# Nanobody substitutions against mouse alpha-tocopherol transfer protein-like (Ttpal)

Target, Ttpal: MSEESDSLRTSPSVASLSENELPLPPPDPPGYVCSLTEDLVTKAREELQEKPEWRLRDVQALRDMVRKEYPYLSTSLDDAFLLRFLRARKFDYDRALQLLVNYHGCRRSWPEVFSNLRPSALKDVLNSGFLTVLPHTDPRGCHVLCIRPDRWIPSNYPITENIRAVYLTLEKLIQSEETQVNGIVILADYKGVSLSKASHFGPFIAKKVIGILQDGFPIRIKAVHIVNEPRIFKGIFAIIKPFLKEKIANRFFLHGSDLNSLHTNLPRNILPKEYGGTAGELDTASWNAVLLASEEDFVKEFCQPMPACDNLLGQPLLPEGLISDAQCDDSMRAMKSQLYSCY

Starting nanobody: QVQLQESGGGLVQPGGSLRLSCAASGFTFSSYEMSWVRQAPGEGREWVSSISSSGSTIYYADSVKGRFTIARDNVKNTLYLLMDSLKSDDTAVYYCARGYDSESYYGMDVWGQGTQVTVSS

Here is the predicted structure of the unmutated complex.
């Protein structure tokens, strides 16, 4: 355990208590209040190695590591924020720390996606219906993120706006402790996707998006269901597959036009009519309203100017822009050197 | 070779009960999530219930919640489905299925041959 518990180099984390979506106790001192049901506590213990009796000790350990190893990193140190990273890495402290550092590093290195990331900046994407979250979770409590590339018209806005909308949505979803434990499911409808449209998602962009999702964002993706994929999709998938870790690649399920195959995984009662379900027509307006209602929170957390020290480190952290779990120790040394040189 | 063998199906009147069993062999049963999936005549497959490798996390489809109970015996390598208050809508071939990994109930890589359950008045 780190001895440097009194380090004053921590980022300003106090304001994040107002940004925590968790129910607050009576008005006296708010700390982390666990909102997980008993079933979810059991699931977190089994799947994530989260032990309620040690949870706050584990959070404090991560906080101490951040203060000691990255004293100049601008990050929230709130219990609820740090817990996301512990859950995403099954309470492995080193991997959680690496994920936290990568999370901030990728945001600094890709301003086209992460600058001014707020719902009101993305109305073209939100109005297009390219992306939504289905109103019902599946039986395992996962939100279903529905992506429809056919709704995107490249002349209306660039592909980076679609990517921004994905990360905006993921930021909103990971505020939920239930989602941190359960993860999410992606339903991607490739109906009508041509090779011309797919070429906008080339190997360079694919590597960055997938790398951030796997190594720079604290979310658990339990499945990716592909439906209505055209014959060219196997070629498209071959371009992205080298960037996928094997465990993630094995969670891609290609259903084609066989909705019966989809329904084995996602029950009809949570799916809209468009996918053979009984939950009514696909609704994009409700999720858009959820995002827009969170405008101030996004502005406060993600649209503030970065400290001057962090701006001096605005180059990619590594040639690849991200640190894989396998490269953790070497990459951490290089990044620490850059952060310390800021002073 | 990895195998799943269902048994316990049959003909029962509405309101009746049945107990399905699924014997697993050729793999470490206790390391896998297990599911029941059913298929009515002329319809697609419908997920019924899933149980985590330890048995501590259990999920049911809304259509069967409160009426069906999934259980597993990791010593006998057997999955069970206790079906109570059966309805004609429950008529289907019931399949036992193994999940791809211990953390996800999505995607099933090994299936049994199925056992027929018929609920008729």
């Amino acid at each position: 355990m780190s001895e440097e518990s009194d380090s004053l180099r921590t980022s300003p984390s106090v304001a994040s208590l107002s940004e925590n979506e968790l129910p607050l106790p009576p008005p006296d001192p708010p700390g982390y209040v666990c909102s997980l049901t008993e079933d979810l506590v059991t699931k977190a213990r089994e799947e994530l190695q989260e032990k309620p009796e040690w949870r706050l000790r584990d959070v404090q350990a991560l906080r101490d590591m951040v203060r000691k190893e990255y004293p100049y990193l601008s990050t929230s140190l709130d219990d609820a924020f740090l817990l996301r990273f512990l859950r995403a890495r099954k309470f492995d402290y080193d991997r959680a720390l690496q994920l936290l550092v990568n999370y901030h590093g990728c945001r600094r290195s890709w301003p086209e996606v992460f600058s001014n990331l707020r719902p009101s900046a993305l109305k073209d994407v939100l109005n297009s219906g390219f992306l939504t979250v289905l109103p019902h979770t599946d039986p395992r409590g996962c939100h279903v993120l529905c992506i429809r590339p056919d709704r995107w018209i490249p002349s209306n806005y660039p592909i980076t706006e679609n990517i921004r909308a994905v990360y905006l949505t993921l930021e909103k979803l990971i505020q939920s402790e239930e989602t941190q434990v359960n993860g999410i499911v992606i339903l991607a409808d490739y109906k009508g996707v041509s090779l011309s449209k797919a070429s906008h998602f080339g190997p360079f962009i694919a590597k960055k998006v997938i790398g951030i999702l796997q190594d720079g964002f604290p979310i658990r993706i339990k499945a990716v269901h592909i439906v209505n994929e055209p014959r060219i999709f196997k070629g498209i998938f071959a371009i992205i597959k080298p960037f996928l870790k094997e465990k993630i690649a094995n969670r891609f399920f290609l259903h084609g036009s066989d909705l019966n195959s989809l329904h084995t995984n996602l029950p009809r009662n949570i799916l809209p009519k468009e996918y053979g379900g009984t939950a009514g027509e696909l609704d994009t307006a409700s999720w858009n309203a959820v995002l827009l209602a969170s405008e101030e929170d996004f502005v406060k957390e993600f649209c503030q100017p970065m400290p001057a020290c962090d701006n001096l480190l605005g180059q990619p952290l590594l040639p690849e822009g991200l640190i894989s779990d396998a490269q953790c120790d070497d990459s951490m040394r290089a990044m620490k050197s850059q952060l310390y040189s800021c002073y | 070779q990895v195998q799943l063998q269902e048994s316990g199906g049959g003909l029962v009147q509405p309101g009746g009960s049945l107990r399905l069993s699924c014997a697993a062999s050729g793999f470490t049963f206790s390391s896998y999530e297990m599911s029941w999936v059913r298929q009515a005549p002329g319809e697609g497959r419908e997920w019924v219930s899933s149980i985590s490798s330890s048995g501590s996390t259990i999920y049911y489809a809304d259509s069967v919640k409160g009426r069906f109970t999934i259980a597993r015996d990791n010593v006998k390598n057997t999955l069970y489905l206790l079906m109570d208050s059966l309805k004609s809508d429950d008529t289907a071939v019931y399949y036992c299925a193994r999940g791809y990994d211990s953390e996800s109930y999505y995607g099933m890589d090994v299936w049994g041959q199925g056992t027929q359950v018929t609920v008729s008045s």

Numbering runs sequentially along each chain, not by an antibody scheme. Every complex here is a computed model, and every binding outcome is a prediction drawn from it rather than a measurement.

The binder's CDR3 meets a basic patch: Asp101 pairs with target Arg251, and Glu103 with target Lys90, Lys247 and Arg251. Binder Trp47, Tyr59, Tyr105 and Tyr106 gather around target Arg140. CDR2 serines hydrogen-bond to target Glu46, while framework Val37 and Trp111 rest against a target helix at Thr264. This design is the first reference.

## 1. Ser102Glu/Tyr106Phe

In CDR3, Ser102 has no stable contact. Tyr106 hydrogen-bonds to target Asp138 and lies against it, Arg140, Val185, Lys222, Ala223 and Asn265.

Predicted affinity falls. Phe106 keeps some packing but loses the hydrogen bond and leaves target Val185, Lys222 and Ala223; Glu102 finds no partner. The hydroxyl may position the ring, although the substitutions are not separated.

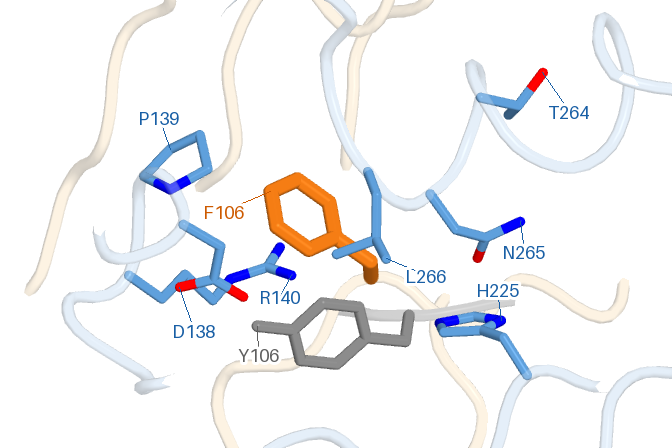
Tyr106Phe, with the old side chain gray, the new one orange, and target residues including Asp138, Arg140 and Asn265 blue. Throughout, dashed lines are the polar contacts of just the one model drawn; only those that persist from model to model count as bonds in the text.

## 2. Ser35Asn/Ser50Tyr/Ser102Glu

Ser50 in CDR2 hydrogen-bonds to target Arg140, while Ser35 in CDR1 and Ser102 lack steady partners.

Computed binding goes down. Asn35 now hydrogen-bonds to Arg140, but Tyr50 only grazes it, and binder Gly107 loses its backbone bond to target Asn265. A bulky ring may fit poorly here, though any of the substitutions could be responsible.

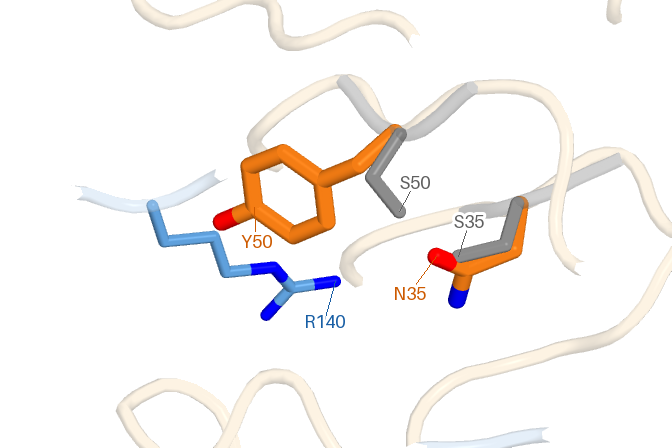
Ser50Tyr and Ser35Asn beside target Arg140.

## 3. Ser102Thr/Ser104Thr

Both CDR3 serines gain a methyl group. Only Ser104 has a contact, a hydrogen bond to the backbone of target Lys222.

The pair is predicted to diminish binding greatly. The mutant cannot be placed reliably on the target, so contacts offer no explanation.

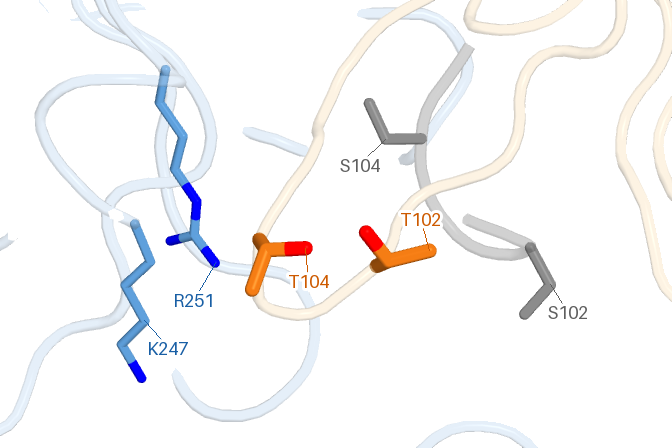
Ser104Thr and Ser102Thr near target Lys247 and Arg251, with the old binder overlaid on the new pose.

## 4. Ser102Glu/Glu103Gln/Ser104Asp

This mutant moves negative charge from position 103 to its neighbours. Glu103 forms salt bridges with the basic patch and, like Ser104, hydrogen-bonds to target Lys222; Ser102 is free.

Predicted affinity falls steeply, and the modelled pose is uncertain. The patch may need an acid precisely at 103, but that substitution is not isolated.

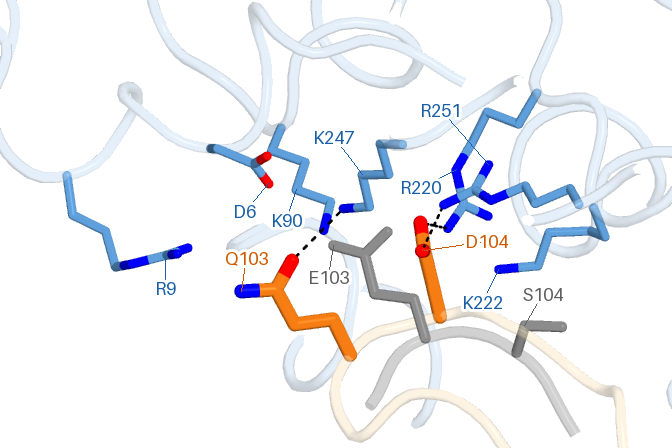
Ser104Asp and Glu103Gln with target residues including Lys90, Arg220, Lys222, Lys247 and Arg251.

## 5. Ala61Val/Met108Tyr

Framework Ala61 makes no lasting contact, and Met108 in CDR3 leans on target Thr264.

Computed binding goes up, and this mutant becomes the reference. Val61 reaches target Pro267, as does binder Trp47. Tyr108 stays on Thr264, which gains a hydrogen bond from the backbone of binder Arg45. The larger side chains probably fill this edge of the interface better, though their shares are unknown.

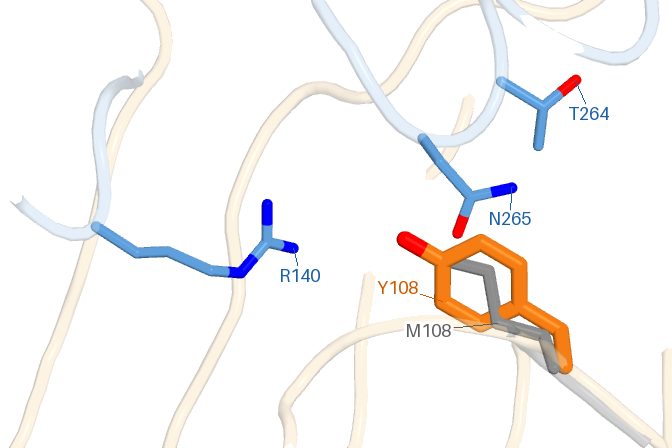
Met108Tyr with target Arg140, Thr264 and Asn265.

## 6. Ile58Thr/Val110Tyr

Neither Ile58 in CDR2 nor Val110 in CDR3 steadily touches the target.

These substitutions are predicted to diminish binding. The new residues make no contact either. Among shifts elsewhere, binder Arg45 loses its bond to target Thr264, suggesting an indirect effect.

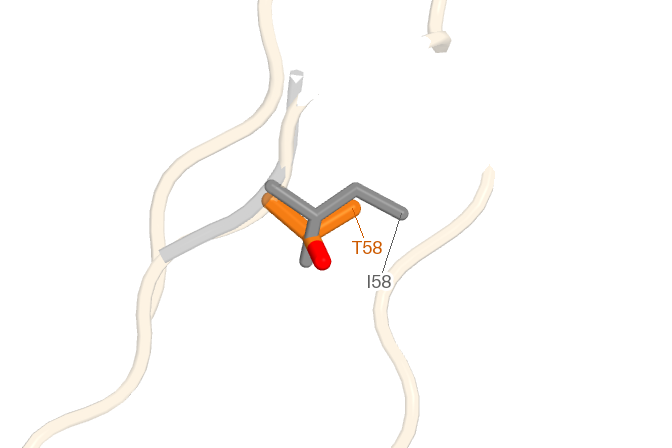
Ile58Thr, with no target residue near enough to draw.

## 7. Val61Ala/Ser102Glu/Tyr108Leu

Val61 sits against target Pro267 and Tyr108 against target Thr264, while Ser102 is unengaged.

Computed binding goes down sharply. Ala61 loses Pro267, and Leu108 merely brushes target Thr264 and Asn265. Glu102 forms salt bridges with target Arg220 and Lys222 but approaches the like charge of Glu47. Lost packing, perhaps with repulsion, seems to outweigh the new bridges.

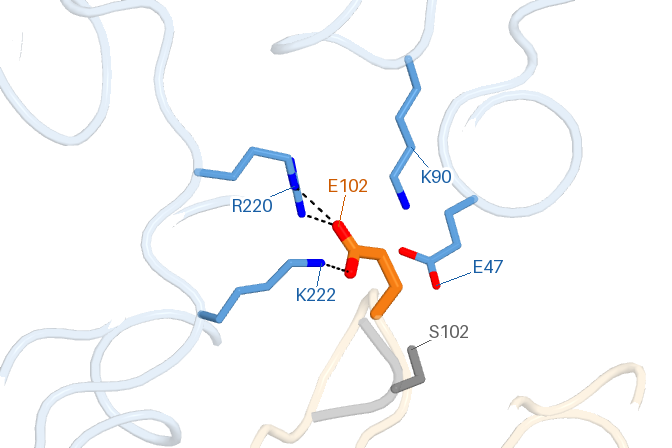
Ser102Glu among target Glu47, Lys90, Arg220 and Lys222, with the old binder overlaid on the new pose.

## 8. Arg98Lys

Arg98, at the base of CDR3, has no regular target partner.

Predicted affinity rises, and Lys98 joins the reference. It makes no contact itself, but binder Glu103 gains a salt bridge to target Arg220, and Tyr106 settles against target Asp138 and Cys142. The smaller cation may let the loop seat better.

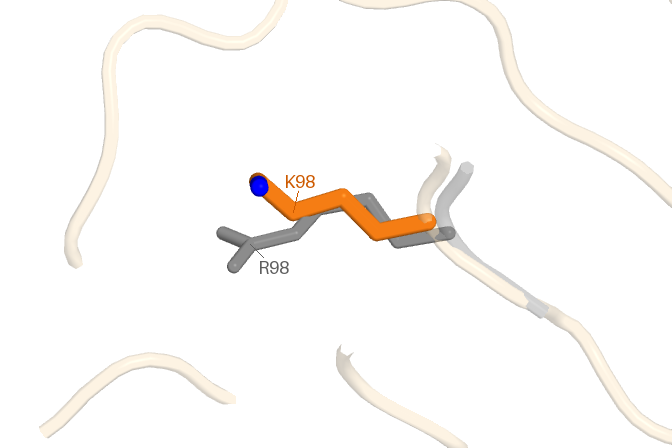
Arg98Lys, with no target residue within drawing range.

## 9. Ser50Val/Ser102Asp

In this reference, Ser50 only skims target Arg140, and Ser102 lightly touches target Glu47.

A large fall in predicted affinity follows, with no dependable pose. An aspartate near Glu47 could be repelled, but the model cannot establish this.

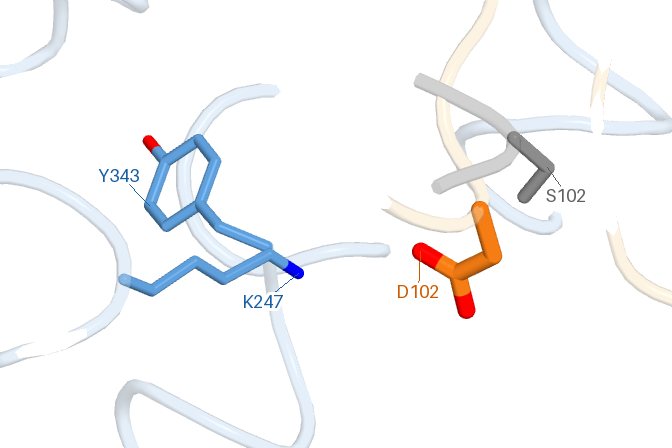
Ser102Asp with target Lys247 and Tyr343.

## 10. Val61Ala/Ser102Glu/Tyr108Met

Val61 and Tyr108, which contact target Pro267 and Thr264, revert to their starting residues. Ser102, beside target Glu47, becomes acidic.

The combination is predicted to diminish binding markedly. Ala61 leaves Pro267, Met108 hardly reaches Thor264, and Glu102 pairs with target Lys247. As in mutant 7, a new salt bridge apparently cannot make up for looser packing.

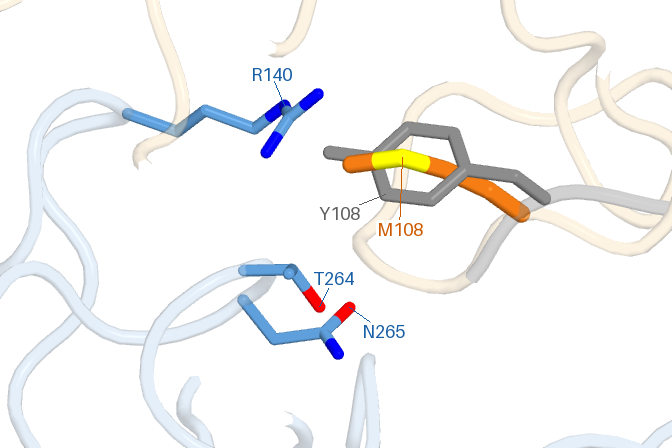
Tyr108Met with target Arg140, Thr264 and Asn265.

## 11. Ser50Val/Ser53Trp/Ser56Gly/Thr57Ser

In CDR2, Ser56 rests on target Glu46, Ser50 and Thr57 graze target Arg140 and Lys43 respectively, and Ser53 is free.

Computed binding goes far down. Val50 lies against Arg140, but the other new residues make only glancing contacts. In CDR3, Tyr100 loses target Phe253 and Asp101 loses target Arg251. Glycine may loosen CDR2 and shift the binder, though no single cause is isolated.

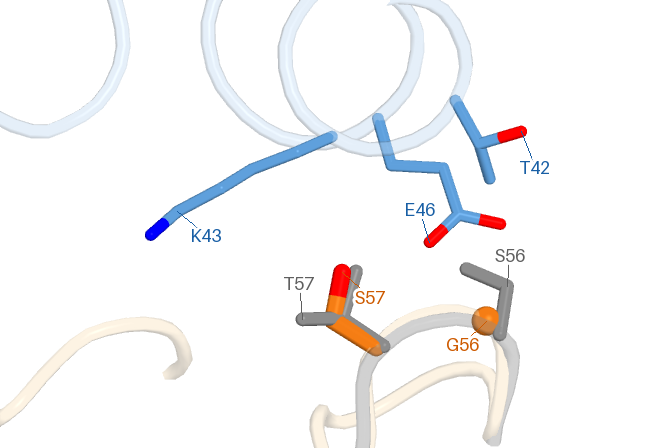
Ser56Gly and Thr57Ser beside target Thr42, Lys43 and Glu46.

## 12. Ser53Trp

Ser53, which has no stable contact, now changes alone.

Predicted affinity is essentially unchanged, and the reference stays. Trp53 also finds no steady partner, so its bulk appears tolerated and is unlikely to explain mutant 11 by itself.

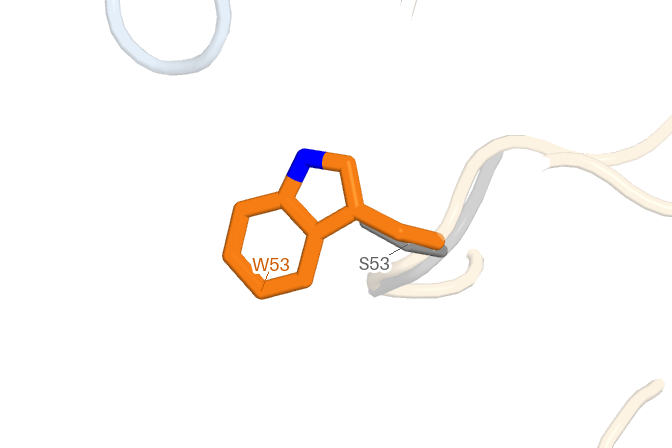
Ser53Trp, with no target residue close enough to show.

## 13. Ser50Val/Ser104Thr

Ser50 brushes target Arg140, and Ser104 hydrogen-bonds to the backbone of target Lys222.

This pair is predicted to boost binding and is carried forward. Val50 presses against Arg140, plausibly suiting the nonpolar stretch of its side chain. Thr104 trades the hydrogen bond for packing against target Lys222 and Arg251. Each substitution appeared earlier in much poorer mutants, so the accompanying residues seem to matter.

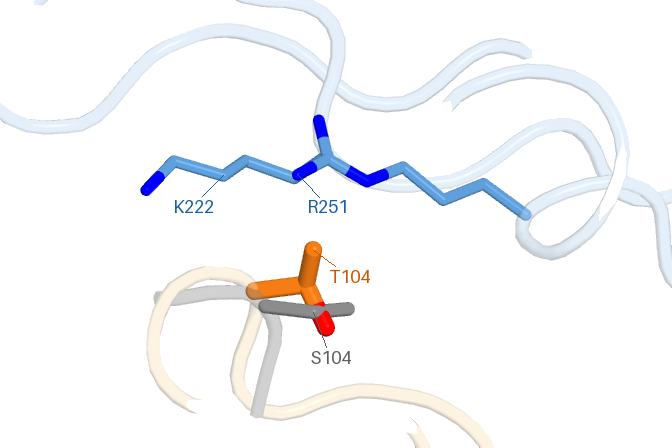
Ser104Thr beside target Lys222 and Arg251.

## 14. Ser53Trp/Thr104Ser

Ser53 remains unengaged, while Thr104 lies against target Lys222 and Arg251.

Computed binding goes up, giving a new reference. Trp53 just reaches target Glu46, and Ser104 keeps the Arg251 contact. These small changes do not clearly explain the gain. Threonine is evidently dispensable, which hints that Val50 helped mutant 13.

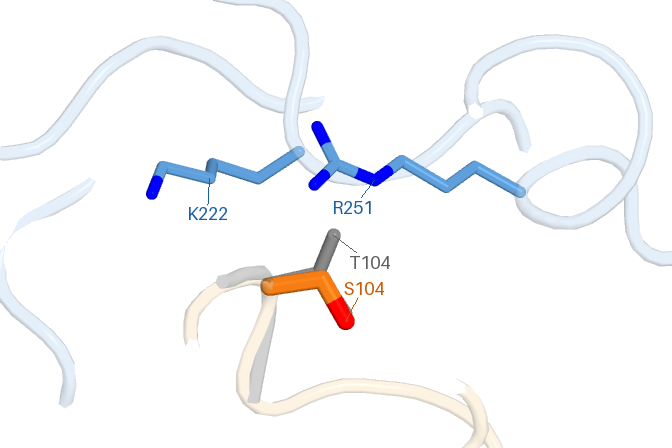
Thr104Ser beside target Lys222 and Arg251.

## 15. Trp53His/Tyr106Thr

Trp53 skims target Glu46. Tyr106 hydrogen-bonds to target Asp138 and nestles among it, Arg140, Cys142, Val185, Lys222 and Ala223.

Predicted affinity falls heavily. His53 keeps the glancing contact. Thr106 hydrogen-bonds to target His225 and touches Arg140 and Asn265, but gives up the rest of the pocket. Losing the tyrosine is the likelier cause.

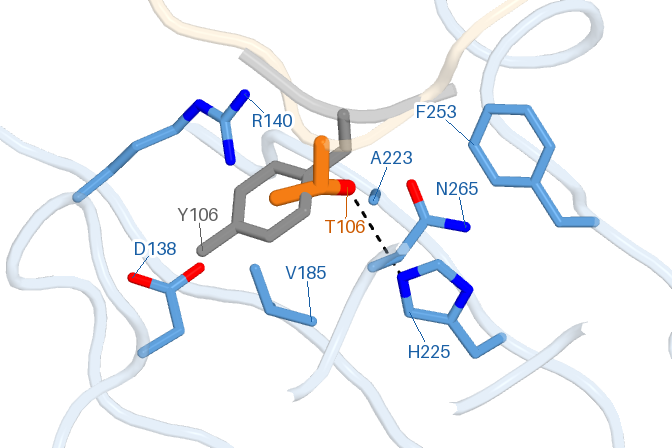
Tyr106Thr with target residues including Asp138, Arg140, Val185, His225 and Asn265.

## The best design

Mutant 14 is best overall, with predicted binding far above the start and a confidently modelled interface. It carries Ser50Val/Ser53Trp/Ala61Val/Arg98Lys/Met108Tyr.

Final nanobody: QVQLQESGGGLVQPGGSLRLSCAASGFTFSSYEMSWVRQAPGEGREWVSVISWSGSTIYYVDSVKGRFTIARDNVKNTLYLLMDSLKSDDTAVYYCAKGYDSESYYGYDVWGQGTQVTVSS

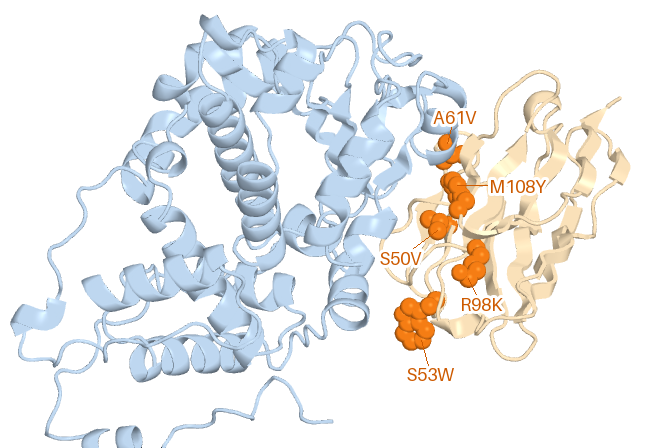
The final complex, with the target pale blue, the binder pale orange and side chains that differ from the start as orange spheres.

## What Ttpal wants from a binder

The predictions favor a CDR3 with tyrosine at 106, filling the pocket and bonding to target Asp138, and acids at 101 and 103 facing the basic patch. Lysine is preferred over arginine at 98, apparently indirectly. Around this core they favor close packing: Val50 on target Arg140, Val61 on target Pro267 and Tyr108 on target Thr264, although each gain came as part of a pair. The best model also keeps a small residue at 104, and serines at 54 and 56 bonded to target Glu46.

The predictions disfavor replacing Tyr106, shrinking 61 and 108 together, and remodelling CDR2 broadly. Every mutant with an acid at 102 has lower computed binding, even when it forms salt bridges, though that acid never appears without other substitutions.